Substitutions in a nanobody against a DUF2750 protein

The target is a DUF2750 domain-containing protein from Vibrionaceae.

Target sequence: MKTDQSTPVEHFVDVSRQSGTIWGLHCKDGWVICDSAIYEKTDVMPFWSSREAAARHCIDEWSEFSPMAIPLKEFVNEWLVDLSNEAVMLGPDWGSDLCGEEVEPFDLMQRYLNVANFQ

Starting nanobody, numbered sequentially along the chain: QVQLQESGGGLVQAGGSLRLSCAASGGYSRPGVMAWFRQAPGKAREFAAGIYRITMRTDYEDSVKGRFTISRDNAKNTMYLQMNSLKPEDTAVYYCAAIETGSGSGIDSIEDYDYWGKGTQVTVSS

Backbone model:
């Protein structure tokens, strides 16, 4: 059923701005990073707008990972810049099949900055 | 602003090993890229090894591949350079360098580095 034109990335941005927090999956060895389903030789790093959405994926091969919070200010000012420099795409709010929309860090950064009141 | 402090330099015989450390402090938190550059007597400062913060991908100058290993401990905000099978031509001042945030052309581009340590001398005797 489609009556709303909002995109998943728009929803991710809106929710994270309200909470001030982004969630990734982390273990002692680092963060979850996946191969892109869309682009050759490209890494994708998934992030979630809620702890609960991230936690659903801490099973099977990812059972040693746990949700780790990233302050939104740090995410926009440091993470997106670093991911761009490292040529890593973002996977916002991926579901149970662990794939979905892949967004360039620069495009995501612009969405946060275009809202005007980001500090 | 980021402050970088190197340690671990010294005198070692050819074939020996040294481990350099670089602790980063100050600034927002963690540099997005950290690297070692080296400057041999009478030569320009050149890239030796670098490492990204998030992916932990590394890059090495050809002359040190297989002998040097760069790593970083993000919890301690510290980068390391394990130098094995050292040769007299590895003799240089080794500089820790960092890119805090930015759109660098590549990890080996000296122009992109914002912060520098004072350097630590490594001398490899034959």
């Amino acid at each position: 059923m489609k009556t709303d034109q909002s995109t998943p990335v728009e929803h991710f941005v809106d929710v994270s701005r309200q909470s001030g927090t982004i969630w990734g999956l982390h273990c002692k060895d680092g963060w979850v990073i996946c191969d892109s389903a869309i682009y050759e030789k490209t890494d994708v790093m998934p992030f979630w707008s809620s702890r609960e959405a991230a936690a659903r994926h801490c099973i099977d091969e990812w059972s040693e990972f746990s949700p780790m919070a990233i302050p939104l200010k740090e995410f926009v000012n440091e993470w997106l810049v670093d991911l761009s420099n490292e040529a890593v795409m973002l996977g916002p709010d991926w579901g149970s099949d662990l794939c979905g929309e892949e967004v360039e860090p620069f495009d995501l950064m612009q969405r946060y900055l275009n809202v005007a009141n980001f500090q | 602003q980021v402050q970088l402090q190197e340690s671990g330099g010294g005198l070692v015989q050819a074939g020996g090993s040294l481990r350099l450390s670089c602790a980063a402090s100050g600034g927002y938190s963690r540099p997005g890229v950290m690297a070692w550059f080296r400057q041999a007597p009478g030569k320009a400062r050149e890239f030796a090894a670098g490492i990204y913060r998030i992916t932990m991908r590394t890059d090495y100058e050809d002359s040190v591949k297989g002998r040097f290993t760069i790593s970083r401990d993000n919890a301690k905000n510290t980068m390391y350079l394990q130098m094995n099978s050292l040769k007299p031509e590895d003799t240089a001042v080794y500089y820790c360098a960092a890119i805090e945030t930015g759109s660098g052309s590549g990890i080996d581009s000296i122009e992109d580095y914002d912060y520098w340590g004072k350097g630590t001398q490594v001398t490899v005797s034959s």

All structures and binding effects here come from computation, and none has been measured.

Design 1. What do Y52H, T101N and S103Q do to the starting nanobody? Tyr52, in CDR2, rests against target Glu86. In CDR3, Thr101 grazes target Asn77, Glu78 and Val81, and Ser103 grazes Asn85. Result: Predicted affinity falls. The model cannot place this binder reliably, so the responsible substitution is unclear. The start remains the running best.

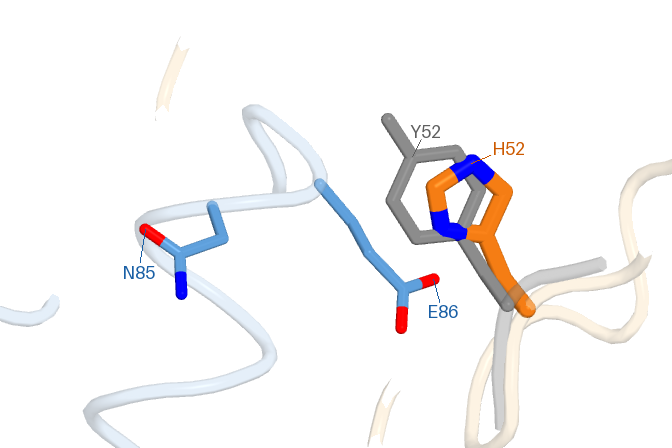
Y52H beside target Asn85 and Glu86, with the old side chain gray, the new one orange and target residues blue. These views use one predicted model apiece and draw its polar contacts as dashes; a bond that most other predictions lack is treated as absent in the text.

Design 2. How does the start respond to V33A, T101S and I110E? Val33 (CDR1) and Ile110 (CDR3) make no lasting contact with the target, and Thr101 only brushes it. Result: The set is predicted to boost binding and becomes the running best. Ser101 hydrogen-bonds to target Asp82, while Ala33 and Glu110 stay out of contact. Dropping threonine's methyl may let the hydroxyl reach the carboxylate, though any of the substitutions could contribute.

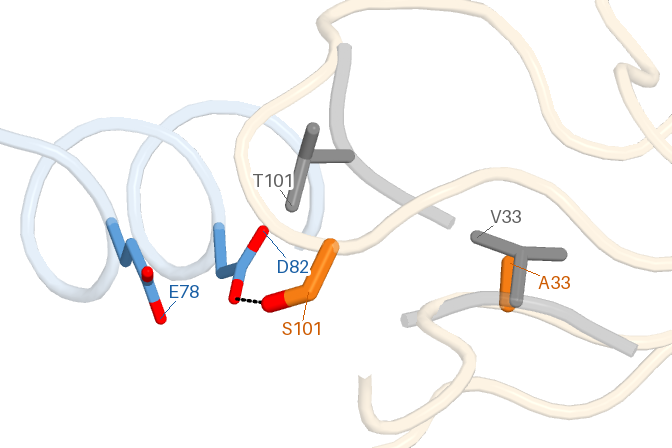
T101S and V33A with target Glu78 and Asp82, the old binder laid onto the new pose.

Design 3. What happens when design 2 takes R57K and I99A? Arg57, in CDR2, forms a salt bridge with target Asp43; Ile99, in CDR3, has no regular target partner. Result: This is a predicted loss, and design 2 stays. Lys57 keeps the bridge and Ala99 makes no contact, but binder Arg30 loses a salt bridge to target Glu78. An indirect change in the loops may be responsible.

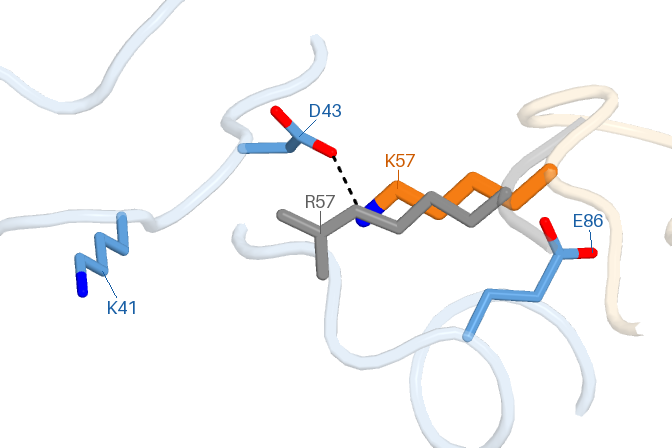
R57K with target Lys41, Asp43 and Glu86.

Design 4. What is the effect of Y52S with S101A? Tyr52 lies against target Glu86, and Ser101 hydrogen-bonds to Asp82. Result: The pair is predicted to be very harmful, and no dependable binding mode emerges. Losing the aromatic ring, the hydroxyl at 101, or both could explain it.

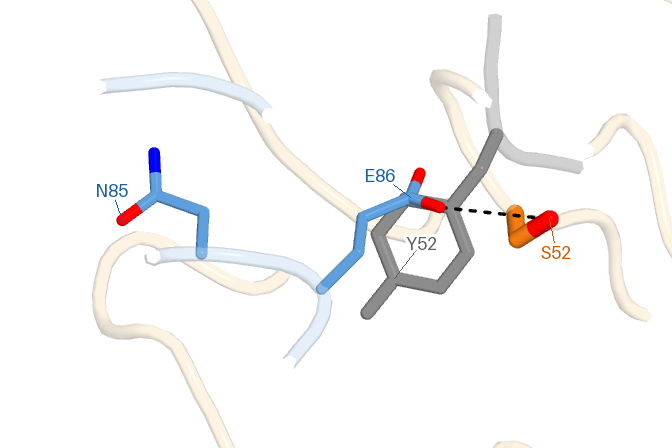
Y52S with target Asn85 and Glu86.

Design 5. How do I54V, T55V and G104S fare? In CDR2, Ile54 nestles against target Met45, Trp79, Asp82, Leu83 and Glu86, and its backbone hydrogen-bonds to Glu86. Thr55 touches target Ile33 and Glu86, bonding to the latter through backbone and side chain. Gly104, in CDR3, skims target Val81 and Asn85. Result: Predicted affinity falls sharply, with the binder's position uncertain. Valine shortens residue 54 and removes the hydroxyl at 55; either could matter, as could the new serine.

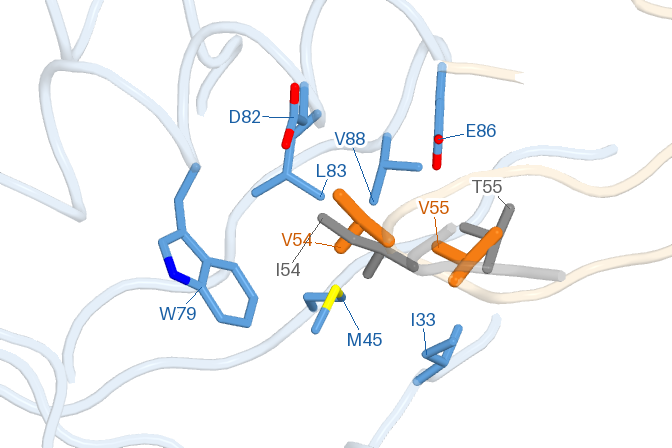
I54V and T55V among target Ile33, Met45, Trp79, Asp82, Leu83, Glu86 and Val88.

Design 6. What does I54L do alone? Ile54 occupies the largely hydrophobic patch around target Met45, Trp79 and Leu83. Result: This design is expected to be a much weaker binder, and it finds no convincing fit. Leucine matches isoleucine in size but branches farther from the backbone, so the patch appears to select for shape.

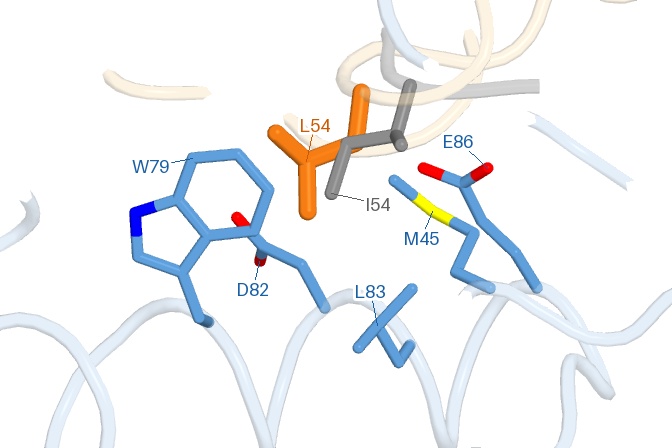
I54L with target Met45, Trp79, Asp82, Leu83 and Glu86.

Design 7. What follows from Y52Q, T55R and S101K? Tyr52 and Thr55 both contact target Glu86, and Ser101 bonds to Asp82. Result: A large predicted loss follows, without a trustworthy complex. Positive charges might seem suited to these acidic partners, but long side chains may not fit where small hydroxyl residues sat. The loss of the ring at 52 cannot be judged separately.

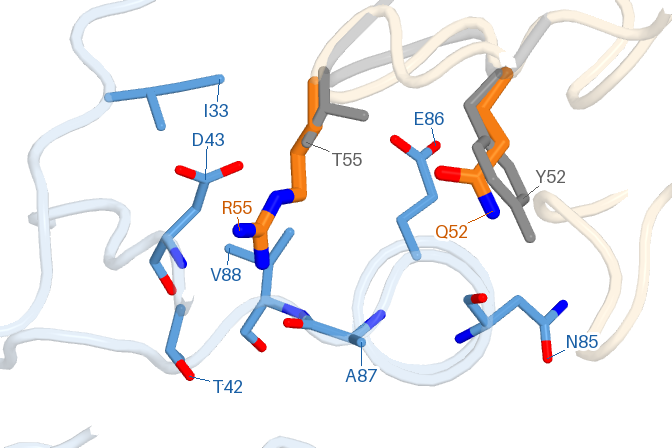
T55R and Y52Q laid onto the earlier design's pose, near target Ile33, Asp43, Asn85 and Glu86.

Design 8. What about I54E? Ile54 meets both the target's hydrophobic patch and its acidic Asp82 and Glu86. Result: The substitution is predicted to diminish binding greatly, leaving the docking unresolved. A carboxylate here would probably be partly buried and repelled by the neighboring acids.

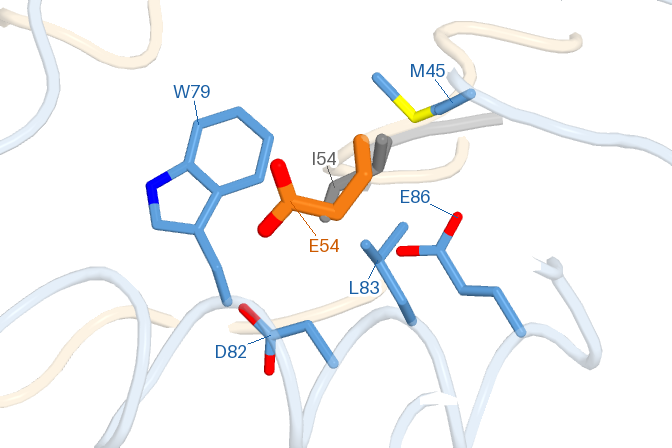
I54E with target Met45, Trp79, Asp82, Leu83 and Glu86.

Design 9. How do T55L, R57M and G102P act together? Thr55 hydrogen-bonds to target Glu86, Arg57 pairs with Asp43, and the backbone of CDR3's Gly102 bonds to Asp82. Result: Predicted affinity falls steeply, and the model settles on no clear arrangement. Each substitution removes a polar feature (a hydroxyl, a charge, a backbone NH), so any could be the cause.

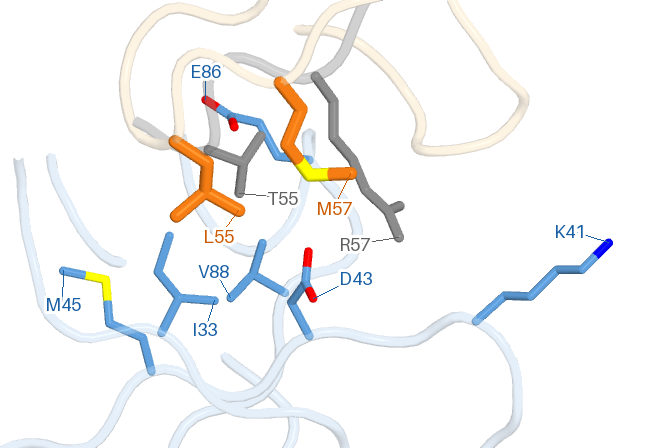
T55L and R57M with target Ile33, Lys41, Asp43, Met45, Glu86 and Val88.

Design 10. What comes of P31G with Y52R? Pro31, in CDR1, has no consistent target contact, while Tyr52 leans on target Glu86. Result: The combination is predicted to be strongly harmful, and its placement is doubtful. Arginine may be a poor stand-in for the flat ring despite the nearby acid, or glycine may loosen CDR1.

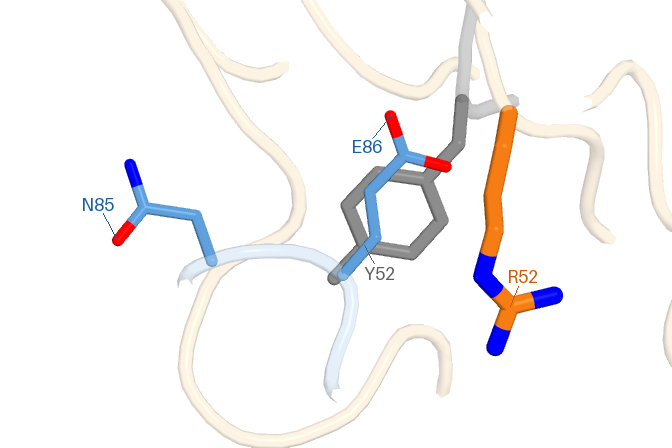
Y52R with target Asn85 and Glu86.

Design 11. What do G102S and G104E bring? Gly102 bonds through its backbone to target Asp82, and Gly104 lightly touches Val81 and Asn85. Result: They bring a large predicted loss and no reliable model of the complex. This stretch of CDR3 may need glycine's small size or flexibility to follow the target helix, and glutamate also adds charge near an acidic surface.

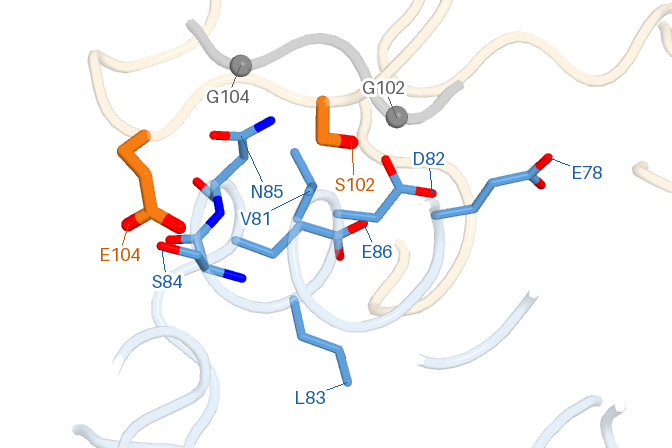
G102S and G104E laid onto the earlier design's pose, near target Glu78, Val81, Asp82 and Asn85.

Design 12. How does R53W with I54T compare? Arg53, in CDR2, forms a salt bridge with target Asp82, and Ile54 fills the hydrophobic patch. Result: A weaker binder is expected, and the pose moves. Trp53 holds no target contact. Thr54 touches target Trp79 and Asp82 and hydrogen-bonds to Asp82, but no longer reaches Met45 or Leu83. Binder Arg30 now bridges to Asp82, Thr55 trades target Ile33 for Met45, and Arg57 meets Ile33. Backbone bonds from Thr55 to Glu86 and Ser103 to Asn85 disappear, so the new contacts apparently fail to repay the old.

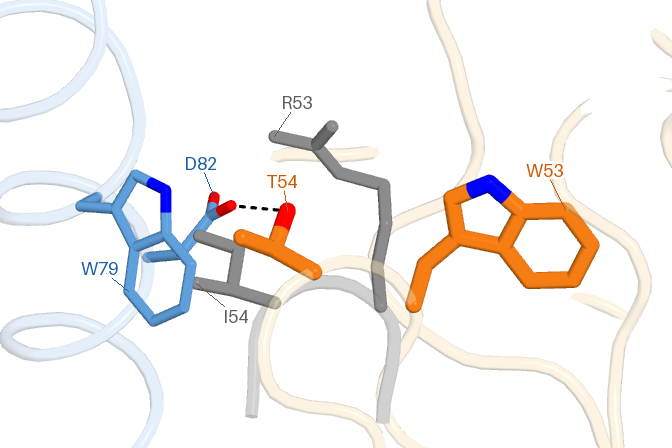
I54T and R53W with target Trp79 and Asp82, the old binder laid onto the new pose.

Design 13. What does S101E do by itself? Ser101 hydrogen-bonds to target Asp82. Result: Predicted affinity falls a long way, and the binding mode becomes uncertain. Glutamate probably places a larger, negative group against target Asp82 and Glu78, where a small hydrogen-bond donor fitted.

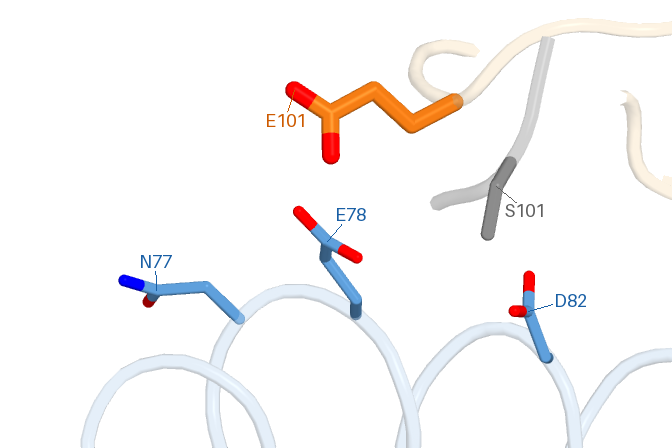
S101E laid onto the earlier design's pose, with target Asn77, Glu78 and Asp82.

Design 14. What is the outcome of I54V with S103A? Ile54 sits in the hydrophobic patch, and Ser103's backbone bonds to target Asn85. Result: The pair is predicted to diminish binding severely, with no credible docking. Alanine could in principle keep a backbone bond, so suspicion falls on valine, shared with design 5, although it is never tested alone.

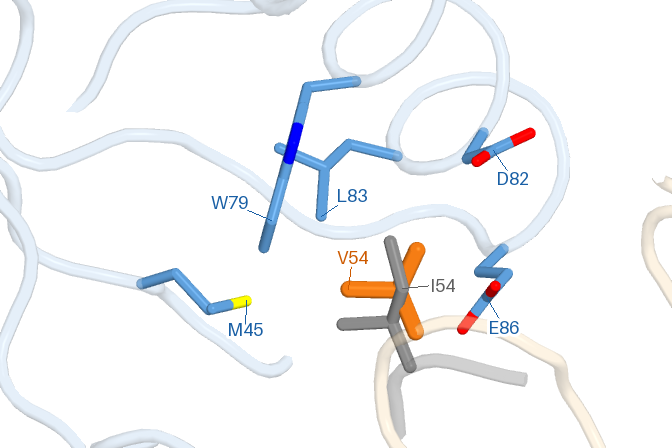
I54V with target Met45, Trp79, Asp82, Leu83 and Glu86.

Design 15. What does R57K do on its own in design 2? Arg57 pairs with Asp43 on a target strand. Result: The substitution is predicted to be helpful, giving a new running best. Lys57 retains the salt bridge, so the contacts do not explain the gain. The comparison suggests that design 3's loss came from I99A, alone or in combination with lysine.

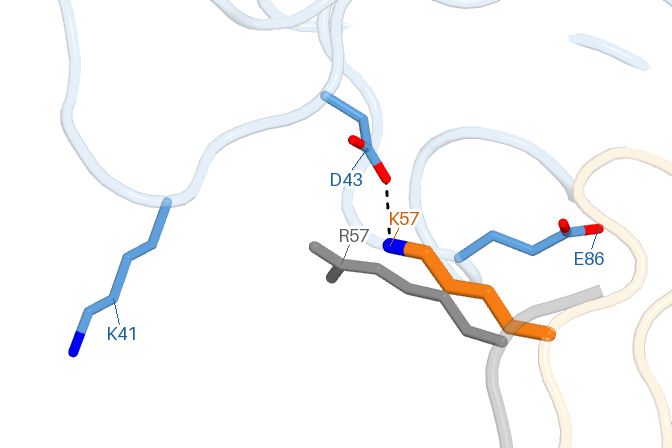
R57K with target Lys41, Asp43 and Glu86.

Design 16. What happens when Y28D and G106D are added to design 15? Neither Tyr28 (CDR1) nor Gly106 (CDR3) stays in contact with the target. Result: Predicted affinity rises, and this becomes the running best. Neither aspartate makes a lasting target contact, but Tyr52 now touches target Asn85 and hydrogen-bonds to its backbone, and Lys57 bonds to the backbone of Glu86. The effect is probably indirect and cannot be assigned to either substitution.

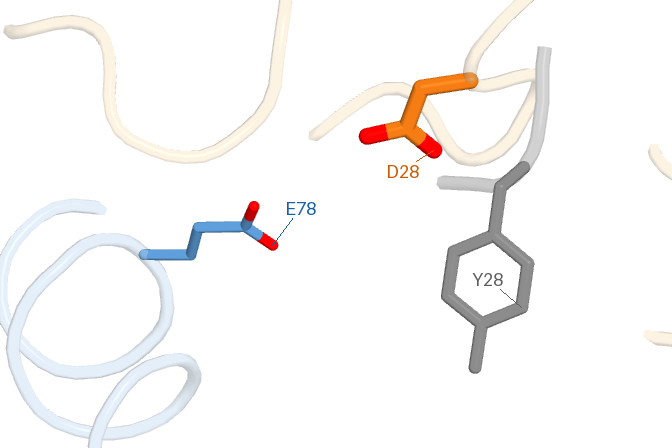
Y28D with target Glu78.

Design 16 is the best overall, carrying Y28D, V33A, R57K, T101S, G106D and I110E. Its interface is modelled confidently, and it is expected to be a much stronger binder than the start.

Final sequence: QVQLQESGGGLVQAGGSLRLSCAASGGDSRPGAMAWFRQAPGKAREFAAGIYRITMKTDYEDSVKGRFTISRDNAKNTMYLQMNSLKPEDTAVYYCAAIESGSGSDIDSEEDYDYWGKGTQVTVSS

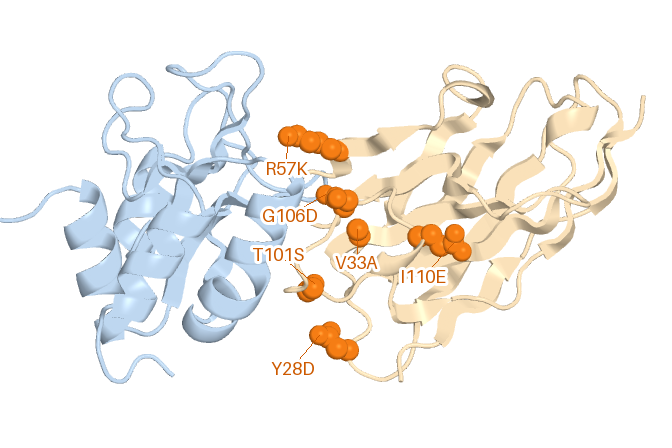
The final complex, with the target pale blue, the binder pale orange and side chains that differ from the start as orange spheres.

What does this target want from a binder? The predictions favor a CDR2 that grips the helix bearing target Trp79, Asp82, Leu83 and Glu86. Isoleucine at binder position 54 suits the hydrophobic patch that this helix forms with target Met45. Around it, the favored design has an aromatic Tyr52 against target Asn85 and Glu86, a small hydroxyl at 55 for Glu86, and positive charges at 53 for Asp82 and at 57 for Asp43, where lysine is preferred to arginine. Positions 52, 53 and 55 were only changed alongside others, so their requirements are less certain.

In CDR3, the predictions favor small residues: Ser101 and the Gly102 backbone bond to target Asp82, and Ser103 and Ser105 bond to Asn85. They argue against reshaping Ile54, enlarging residues in this stretch of CDR3, or placing acids at 54 or 101. Added acids appear in the favored designs only at binder positions 28, 106 and 110, which lie outside direct contact with the target.